Target, a YlbF family regulator from Clostridiaceae (possibly a single domain): MSVQQTARALVRDIKSTKEFAELKRAKADIEKYKDLKEEIERFQRKQMEIFSGNRSKRESERLAAQLDQEFKSFSRNPQVNRFIRAGKNFNNMMSKLYKEINNQLDSELK

Starting binder, a 74-residue minibinder: EEEEEDEEEVAELEKLEKVMFKVAEEGPGKSTFLAFFYLFLADVLIKSDNPELVLIYLRYAAELEEYIAEKKKR

Predicted starting complex, target first:
Amino acid sequence: MSVQQTARALVRDIKSTKEFAELKRAKADIEKYKDLKEEIERFQRKQMEIFSGNRSKRESERLAAQLDQEFKSFSRNPQVNRFIRAGKNFNNMMSKLYKEINNQLDSELK
Amino acid sequence: EEEEEDEEEVAELEKLEKVMFKVAEEGPGKSTFLAFFYLFLADVLIKSDNPELVLIYLRYAAELEEYIAEKKKR
């Protein structure tokens, strides 16, 4: 039994959680509406462009604040809101899992 | 092949890490924006079975939560 085999089993378990299933359903629900799918993809590209571009910190923060205002309106859509909550819940689960792994590694190193 | 796709996904995650740190310093309105950032990272995992990407995501999720918790104090 290798660490890589165990890691693949962990990925399968993560993808079997209720948190992951809800994330997939929320994304699929958005994809039923081409306009929503396109807006999410456009919003994601704008986010990446703001922080990946060759811009000053001040300009990036200004553009991010502008995008945050647009996000508030966008997030009122029920499908988008569901997607955001699903992502947050999934991230909380992932963070707790990482902390559990670190706790077990720390106990072995001590 | 799969190795080329993995390298591109890792590069994408590195770009997201930069965005994560820049976004995570803000208050409650930025927390909503940050939740959308979490969704973007989760979307990568939906498309991939690569254990290395999952482990990277696990690390980023924990670092982000700690960073947010530290910022909440001040």

All structures and effects on binding described here were predicted by computer, not measured.

## Variant 1

I46->L/L58->G/A61->V was expected to enhance affinity over the starting design. In binder helix 2, L46 kept isoleucine's contacts with target F20, K24 and K27 but lost L23. In helix 3, G58 gave up most of leucine's packing against target M94, L97 and Y98, while V61 met N91 instead of S95. These contacts did not readily explain the gain. All three substitutions entered the baseline, the best design so far.

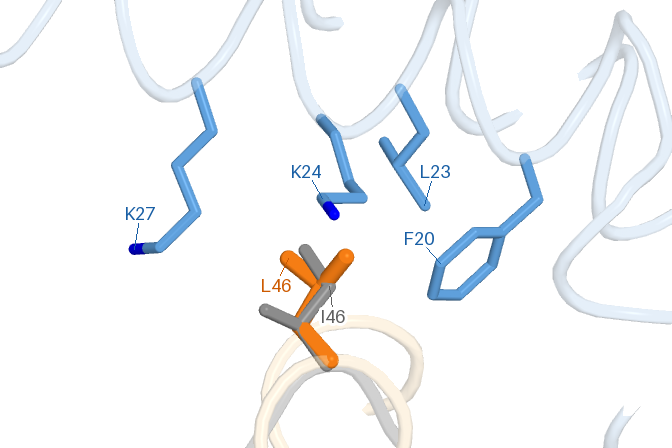
I46->L beside target F20, L23, K24 and K27, with the old side chain gray, the new one orange and target residues blue. The close-ups each come from a single predicted structure, whose polar contacts are dashed; some don't hold up in repeat predictions, and the text doesn't count them.

## Variant 2

Y38->T/D49->E/E65->P was predicted to be severely damaging. The complex could not be modelled reliably, leaving the new contacts unknown. In the baseline, Y38 lay against target N91, D49 formed a salt bridge with K15, and E65 hydrogen-bonded to S95. Proline could not make that bond and may have distorted helix 3, though its share of the loss was not isolated.

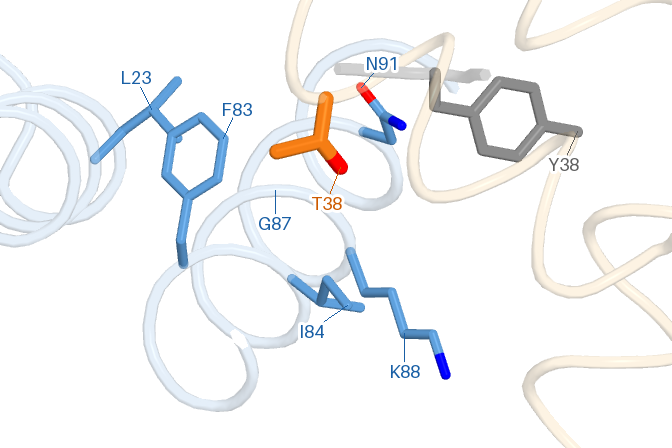
Y38->T with target F83, I84 and N91.

## Variant 3

V19->T/F36->Y/A62->T was expected to reduce affinity, and its placement on the target was uncertain. V19 had touched target M48 and F51; F36 had touched F43, Q44, Q47 and F71; and A62 had touched S95, Y98 and K99. Each substitution added a hydroxyl group, which can be costly to bury without a partner.

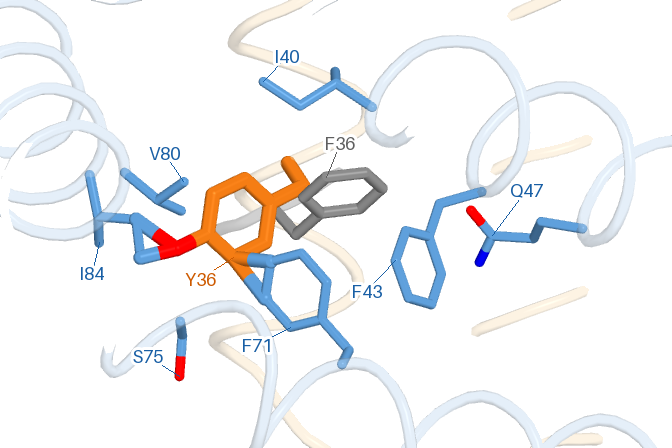
F36->Y among target I40, F43, Q47 and F71.

## Variant 4

On its own, K22->L was predicted to be damaging. The lysine, in binder helix 1, had rested against target F51. Leucine might seem a natural partner for that ring, but lysine's longer, flexible chain may have suited it better. No dependable model of the complex emerged to test this idea.

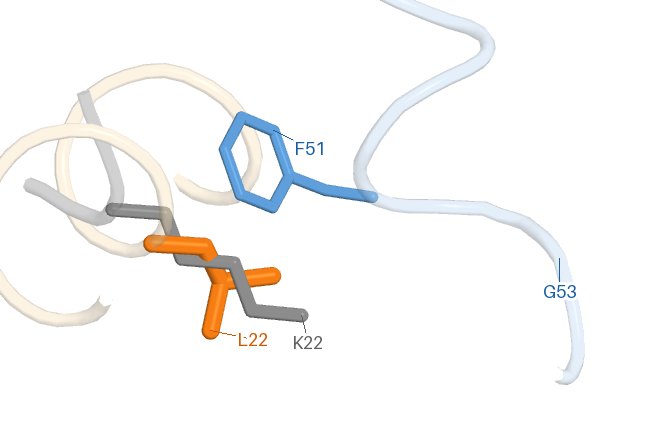
K22->L near target F51 and G53.

## Variant 5

K30->S/F40->Q was predicted to be advantageous. In the binder's first loop, K30 had formed a salt bridge with target D68 while lying close to the like-charged K72. Serine hydrogen-bonded to D68 without that repulsion. In helix 2, Q40 kept phenylalanine's contact with target Q44, reached M48 and hydrogen-bonded to Q47. Either improvement in polar pairing could have contributed, and both substitutions joined the baseline.

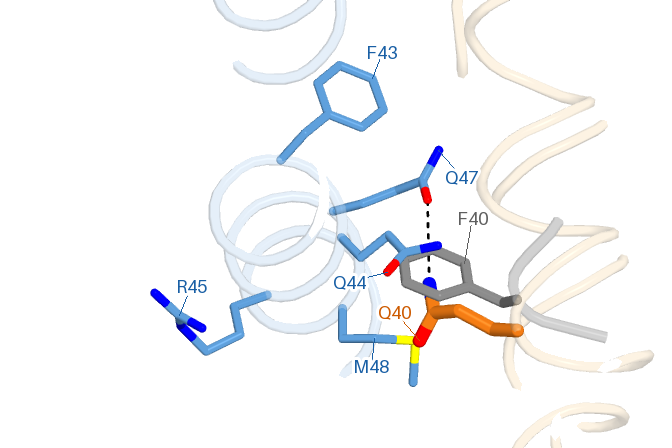
F40->Q beside target Q44, Q47 and M48.

## Variant 6

A reduction in affinity was expected for P28->T/A62->F. In the binder loop, T28 retained proline's contact with target A64 but lost D68, as did binder F33 nearby. F62 added K99 to alanine's contact with target Y98. Losing proline's rigidity may have loosened the loop, or position 62 may have favored a small residue.

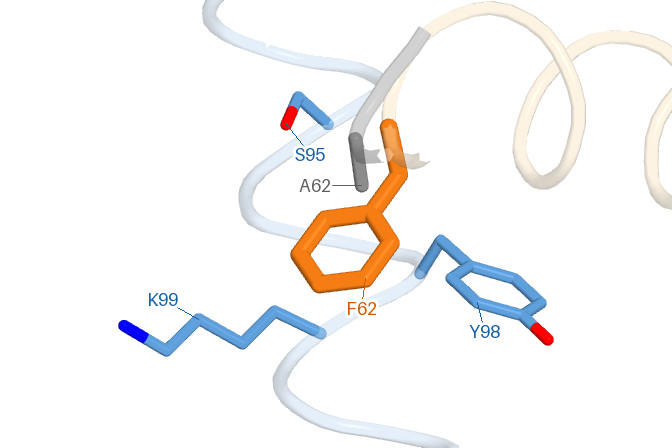
A62->F near target S95, Y98 and K99.

## Variant 7

G27->L/L55->I was expected to reduce affinity sharply. Position 55 only grazed target Y98 and I101 with either side chain. G27 had made faint contact with target F51 and A64, whereas L27 pressed against A64, and binder E25, E26 and P28 lost their contacts with target K57, S60 and A64, respectively. The loop probably needed glycine's small size or backbone freedom, although this substitution was not tested alone.

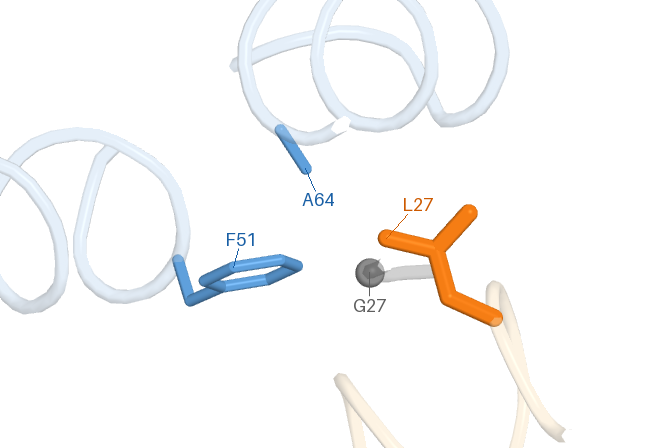
G27->L with target F51 and A64.

## Variant 8

E26->M/F36->Y/Q40->Y was predicted to be highly damaging. M26 left target K57 and S60 for F51 and A64. Y36 hydrogen-bonded to the backbone of target L67 but withdrew from I40, F74 and V80, which had surrounded the phenylalanine. Y40 lost the hydrogen bond to target Q47, and binder P28 and S30 disengaged from D68. With so much rearranged, no single cause could be assigned.

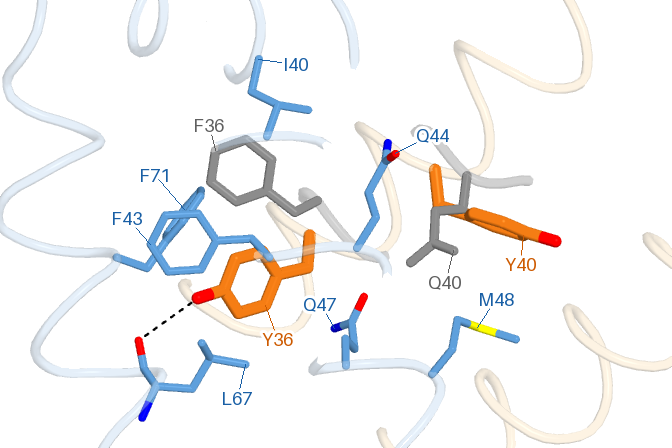
F36->Y/Q40->Y with target F43, Q44, Q47, L67 and F71.

## Variant 9

R59->K was predicted to be tolerated, with essentially no change in affinity. Both side chains lay against target Y98 from binder helix 3, suggesting that a long, positively charged chain sufficed without arginine's guanidinium group. The baseline kept R59.

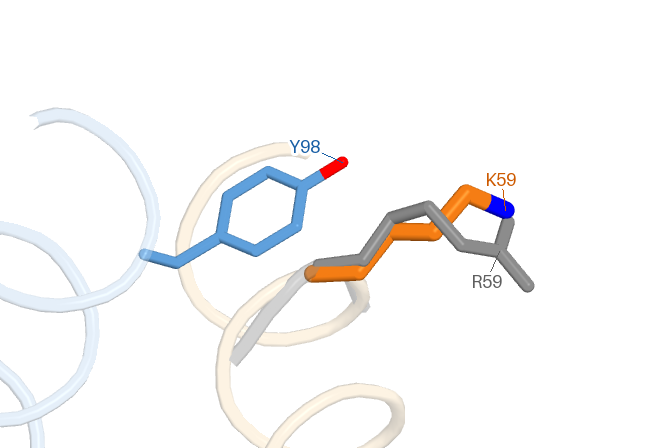
R59->K beside target Y98.

## Variant 10

T32->Y was expected to leave affinity about the same. Threonine, in binder helix 2, had touched target I84. Tyrosine instead reached F43 and F74 and hydrogen-bonded to both the side chain and backbone of D68. Meanwhile, binder Q40 lost its hydrogen bond to target Q47, which may have offset these additions. The substitution was not retained.

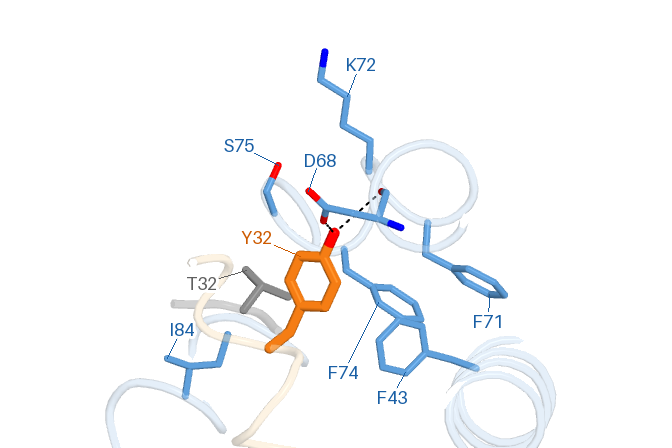
T32->Y among target F43, D68, F74 and I84.

## Variant 11

The prediction for S31->A/E65->V was a damaging effect. Position 31 remained peripheral, brushing target K88 as serine and I84 as alanine. V65 lost glutamate's hydrogen bond to target S95 and found no stable partner. That loss was the more evident explanation, consistent with the earlier variant carrying proline there, though neither isolated position 65.

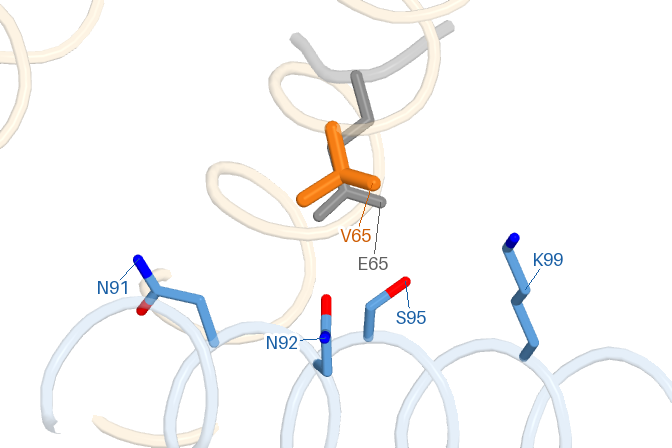
E65->V near target S95 and K99.

## Variant 12

E25->K/E26->R/L39->P was expected to reduce affinity greatly. At the end of binder helix 1, K25 lost glutamate's salt bridge with target K57. R26 abandoned K57 and S60, touching F51 and A64 and forming salt bridges with E61 and D68, while binder P28 and S30 lost D68. P39 still met target F83 but may have strained helix 2. The new salt bridges evidently did not compensate for the combined disruption.

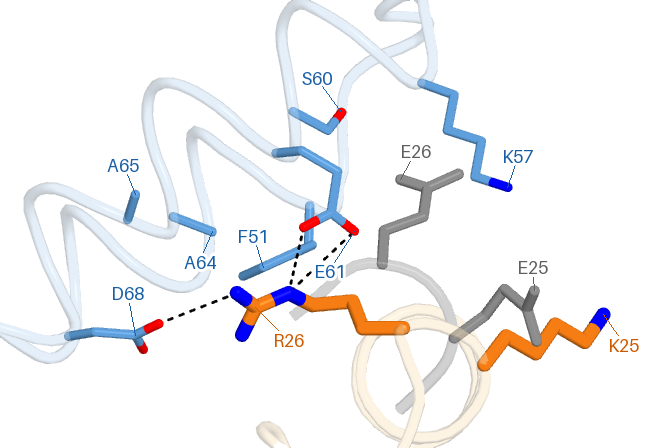
E25->K/E26->R with target K57, S60, E61 and D68.

## Variant 13

The single substitution A42->Q was expected to enhance affinity. Alanine, in binder helix 2, had no lasting contact with the target, whereas glutamine reached L23. Binder F36 and A62 also gained target F83 and K99, respectively, although A35 lost I84. The longer side chain probably filled unused space, its methylene groups suiting the leucine. Q42 was carried into the baseline.

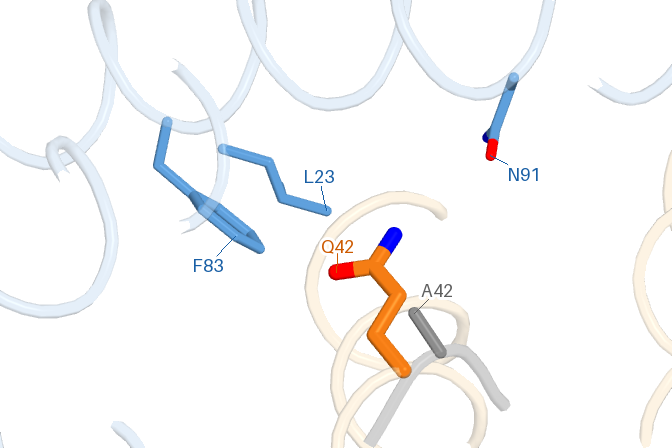
A42->Q with target L23, F83 and N91.

## Variant 14

F36->L/P51->A was predicted to be tolerated. L36 kept target F43 but exchanged I40, F74, V80 and F83 for packing against Q44, Q47 and F71. At the start of binder helix 3, A51 retained target V11 and lost A7 and R8. Smaller nonpolar residues thus appeared adequate in this combination, but offered no gain, and the baseline stood.

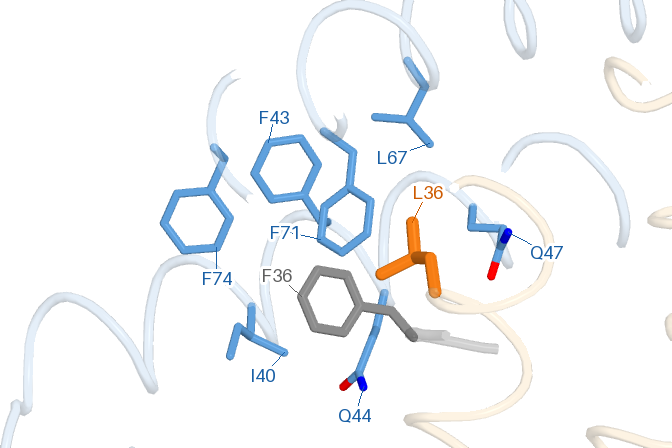
F36->L among target I40, F43, Q47, F71 and F74.

## Variant 15

E26->M alone was predicted to be severely damaging. Glutamate had lain against target K57, S60 and E61 and hydrogen-bonded to S60. Methionine turned to F51 and A64, while binder E25 lost its salt bridge with K57 and P28 lost A64. E26 therefore seemed to anchor the end of helix 1 on this polar patch. Its replacement may also have accounted for much of the loss in variants 8 and 12.

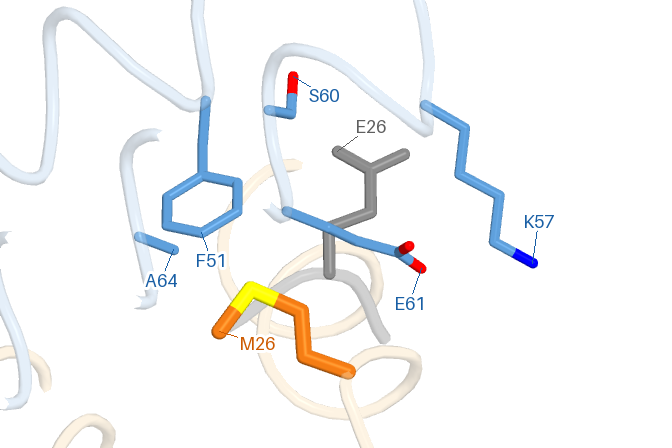
E26->M with target F51, K57, S60, E61 and A64.

## Variant 16

An enhancement of affinity was expected for D43->E/V54->W. E43 lost aspartate's salt bridge with target K27 and remained only in light contact. In binder helix 3, W54 kept valine's contacts with target V11 and M94 and extended to I14, K15 and F20. Filling this largely hydrophobic site plausibly outweighed the losses, which included the backbone hydrogen bond from binder S48 to target K15. The two effects were not separated, and both substitutions entered the baseline.

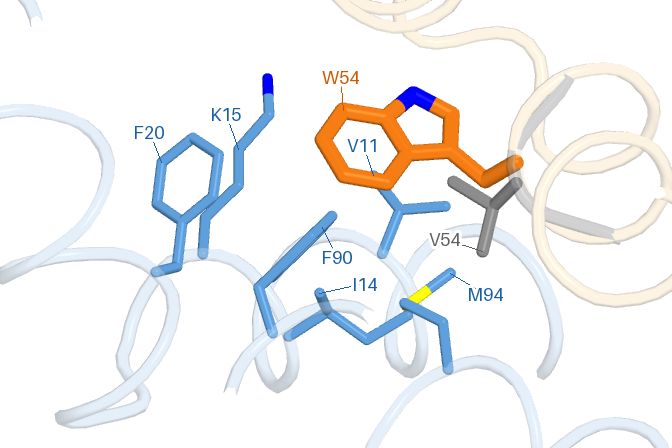
V54->W among target V11, I14, K15, F20 and M94.

## Variant 17

T32->A/L39->M/P51->A left expected affinity essentially unchanged. A32 lost target F74 and only skimmed I84, M39 kept F83 but lost K27, and A51 retained only A7. Together with variants 10 and 14, this suggested that these contacts were individually dispensable. None of the substitutions was kept.

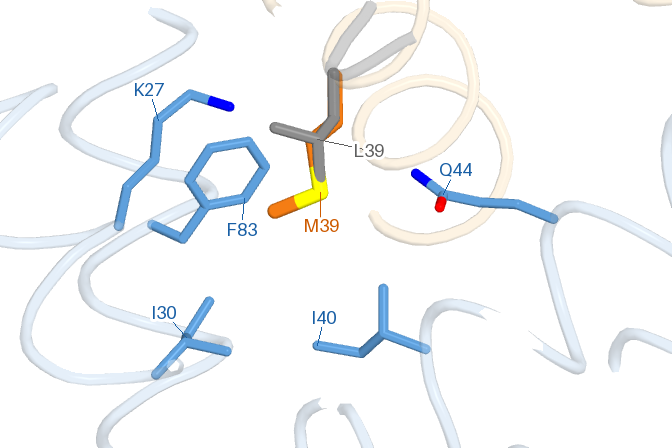
L39->M near target K27 and F83.

## Variant 18

V19->Q/E43->D was expected to cause a large reduction in affinity. D43 restored the salt bridge with target K27, but Q19 lost valine's contact with F51, keeping only M48. Binder L16 lost M48, and S31 and T32 lost target I84 and F74. Because earlier baselines had carried D43, the likelier cause was a polar group at the hydrophobic M48/F51 patch, consistent with the variant containing V19->T.

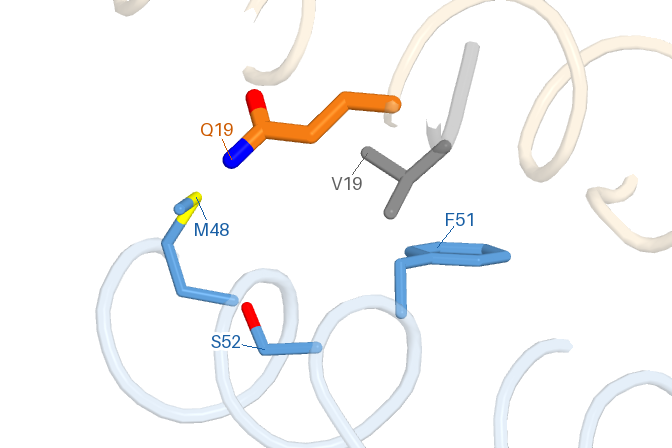
V19->Q beside target M48, F51 and S52.

## Variant 19

P51->R/R59->W was predicted to be strongly damaging. R51 kept proline's contacts with target A7, R8 and V11 but placed a positive charge close to R8. W59 still lay against target Y98, while binder V61 and A62 lost S95 and K99. Since alanine had been tolerated at position 51, repulsion was a more plausible cause than loss of proline, though the bulky tryptophan may also have displaced helix 3.

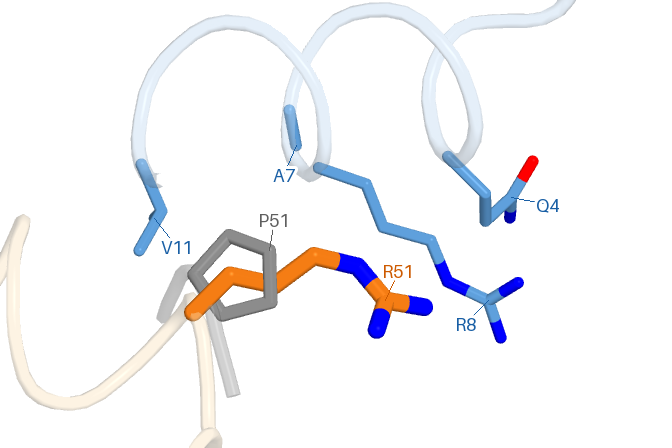
P51->R near target A7, R8 and V11.

## The final design and the target's preferences

The best design was variant 16, whose predicted affinity was far above that of the starting binder and whose interface was modelled with confidence. It carried K30->S/F40->Q/A42->Q/D43->E/I46->L/V54->W/L58->G/A61->V.

Final sequence: EEEEEDEEEVAELEKLEKVMFKVAEEGPGSSTFLAFFYLQLQEVLLKSDNPELWLIYGRYVAELEEYIAEKKKR

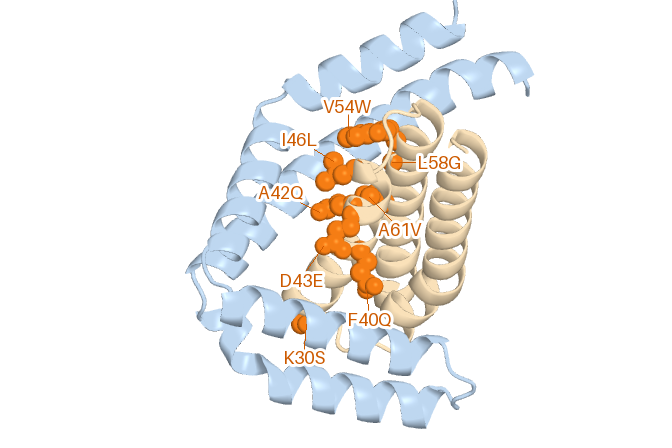
The final complex, with the target pale blue, the binder pale orange and side chains that differ from the start as orange spheres.

Along binder helix 1, the predictions favored nonpolar V19 against target M48 and F51, lysine at position 22, and glutamates at 25 and 26 facing target K57 and S60. E26 had the clearest support from a single substitution. In the following loop, they favored keeping G27 and P28, with a small hydrogen-bonding residue at 30 for target D68.

In helix 2, F33 and F36 carried extensive packing around target F43, with leucine an acceptable alternative at 36. Glutamine suited position 40, bonding to target Q47, and position 42, reaching L23. In helix 3, the predictions favored a large aromatic residue at 54 for the site around target V11, I14, F20 and M94, a small residue at 62, and glutamate at 65 for target S95. Y57, never varied, lay against target F90 and M94 and hydrogen-bonded to N91. Positions 32, 39, 51 and 59 allowed some latitude.

The predictions disfavored replacing E26 or K22 with the hydrophobic residues tried. On the less direct evidence of combined substitutions, they also argued against polar residues at 19, bulk at 27, tyrosine at 36, proline within helices 2 and 3, and positive charge facing target R8 or K57.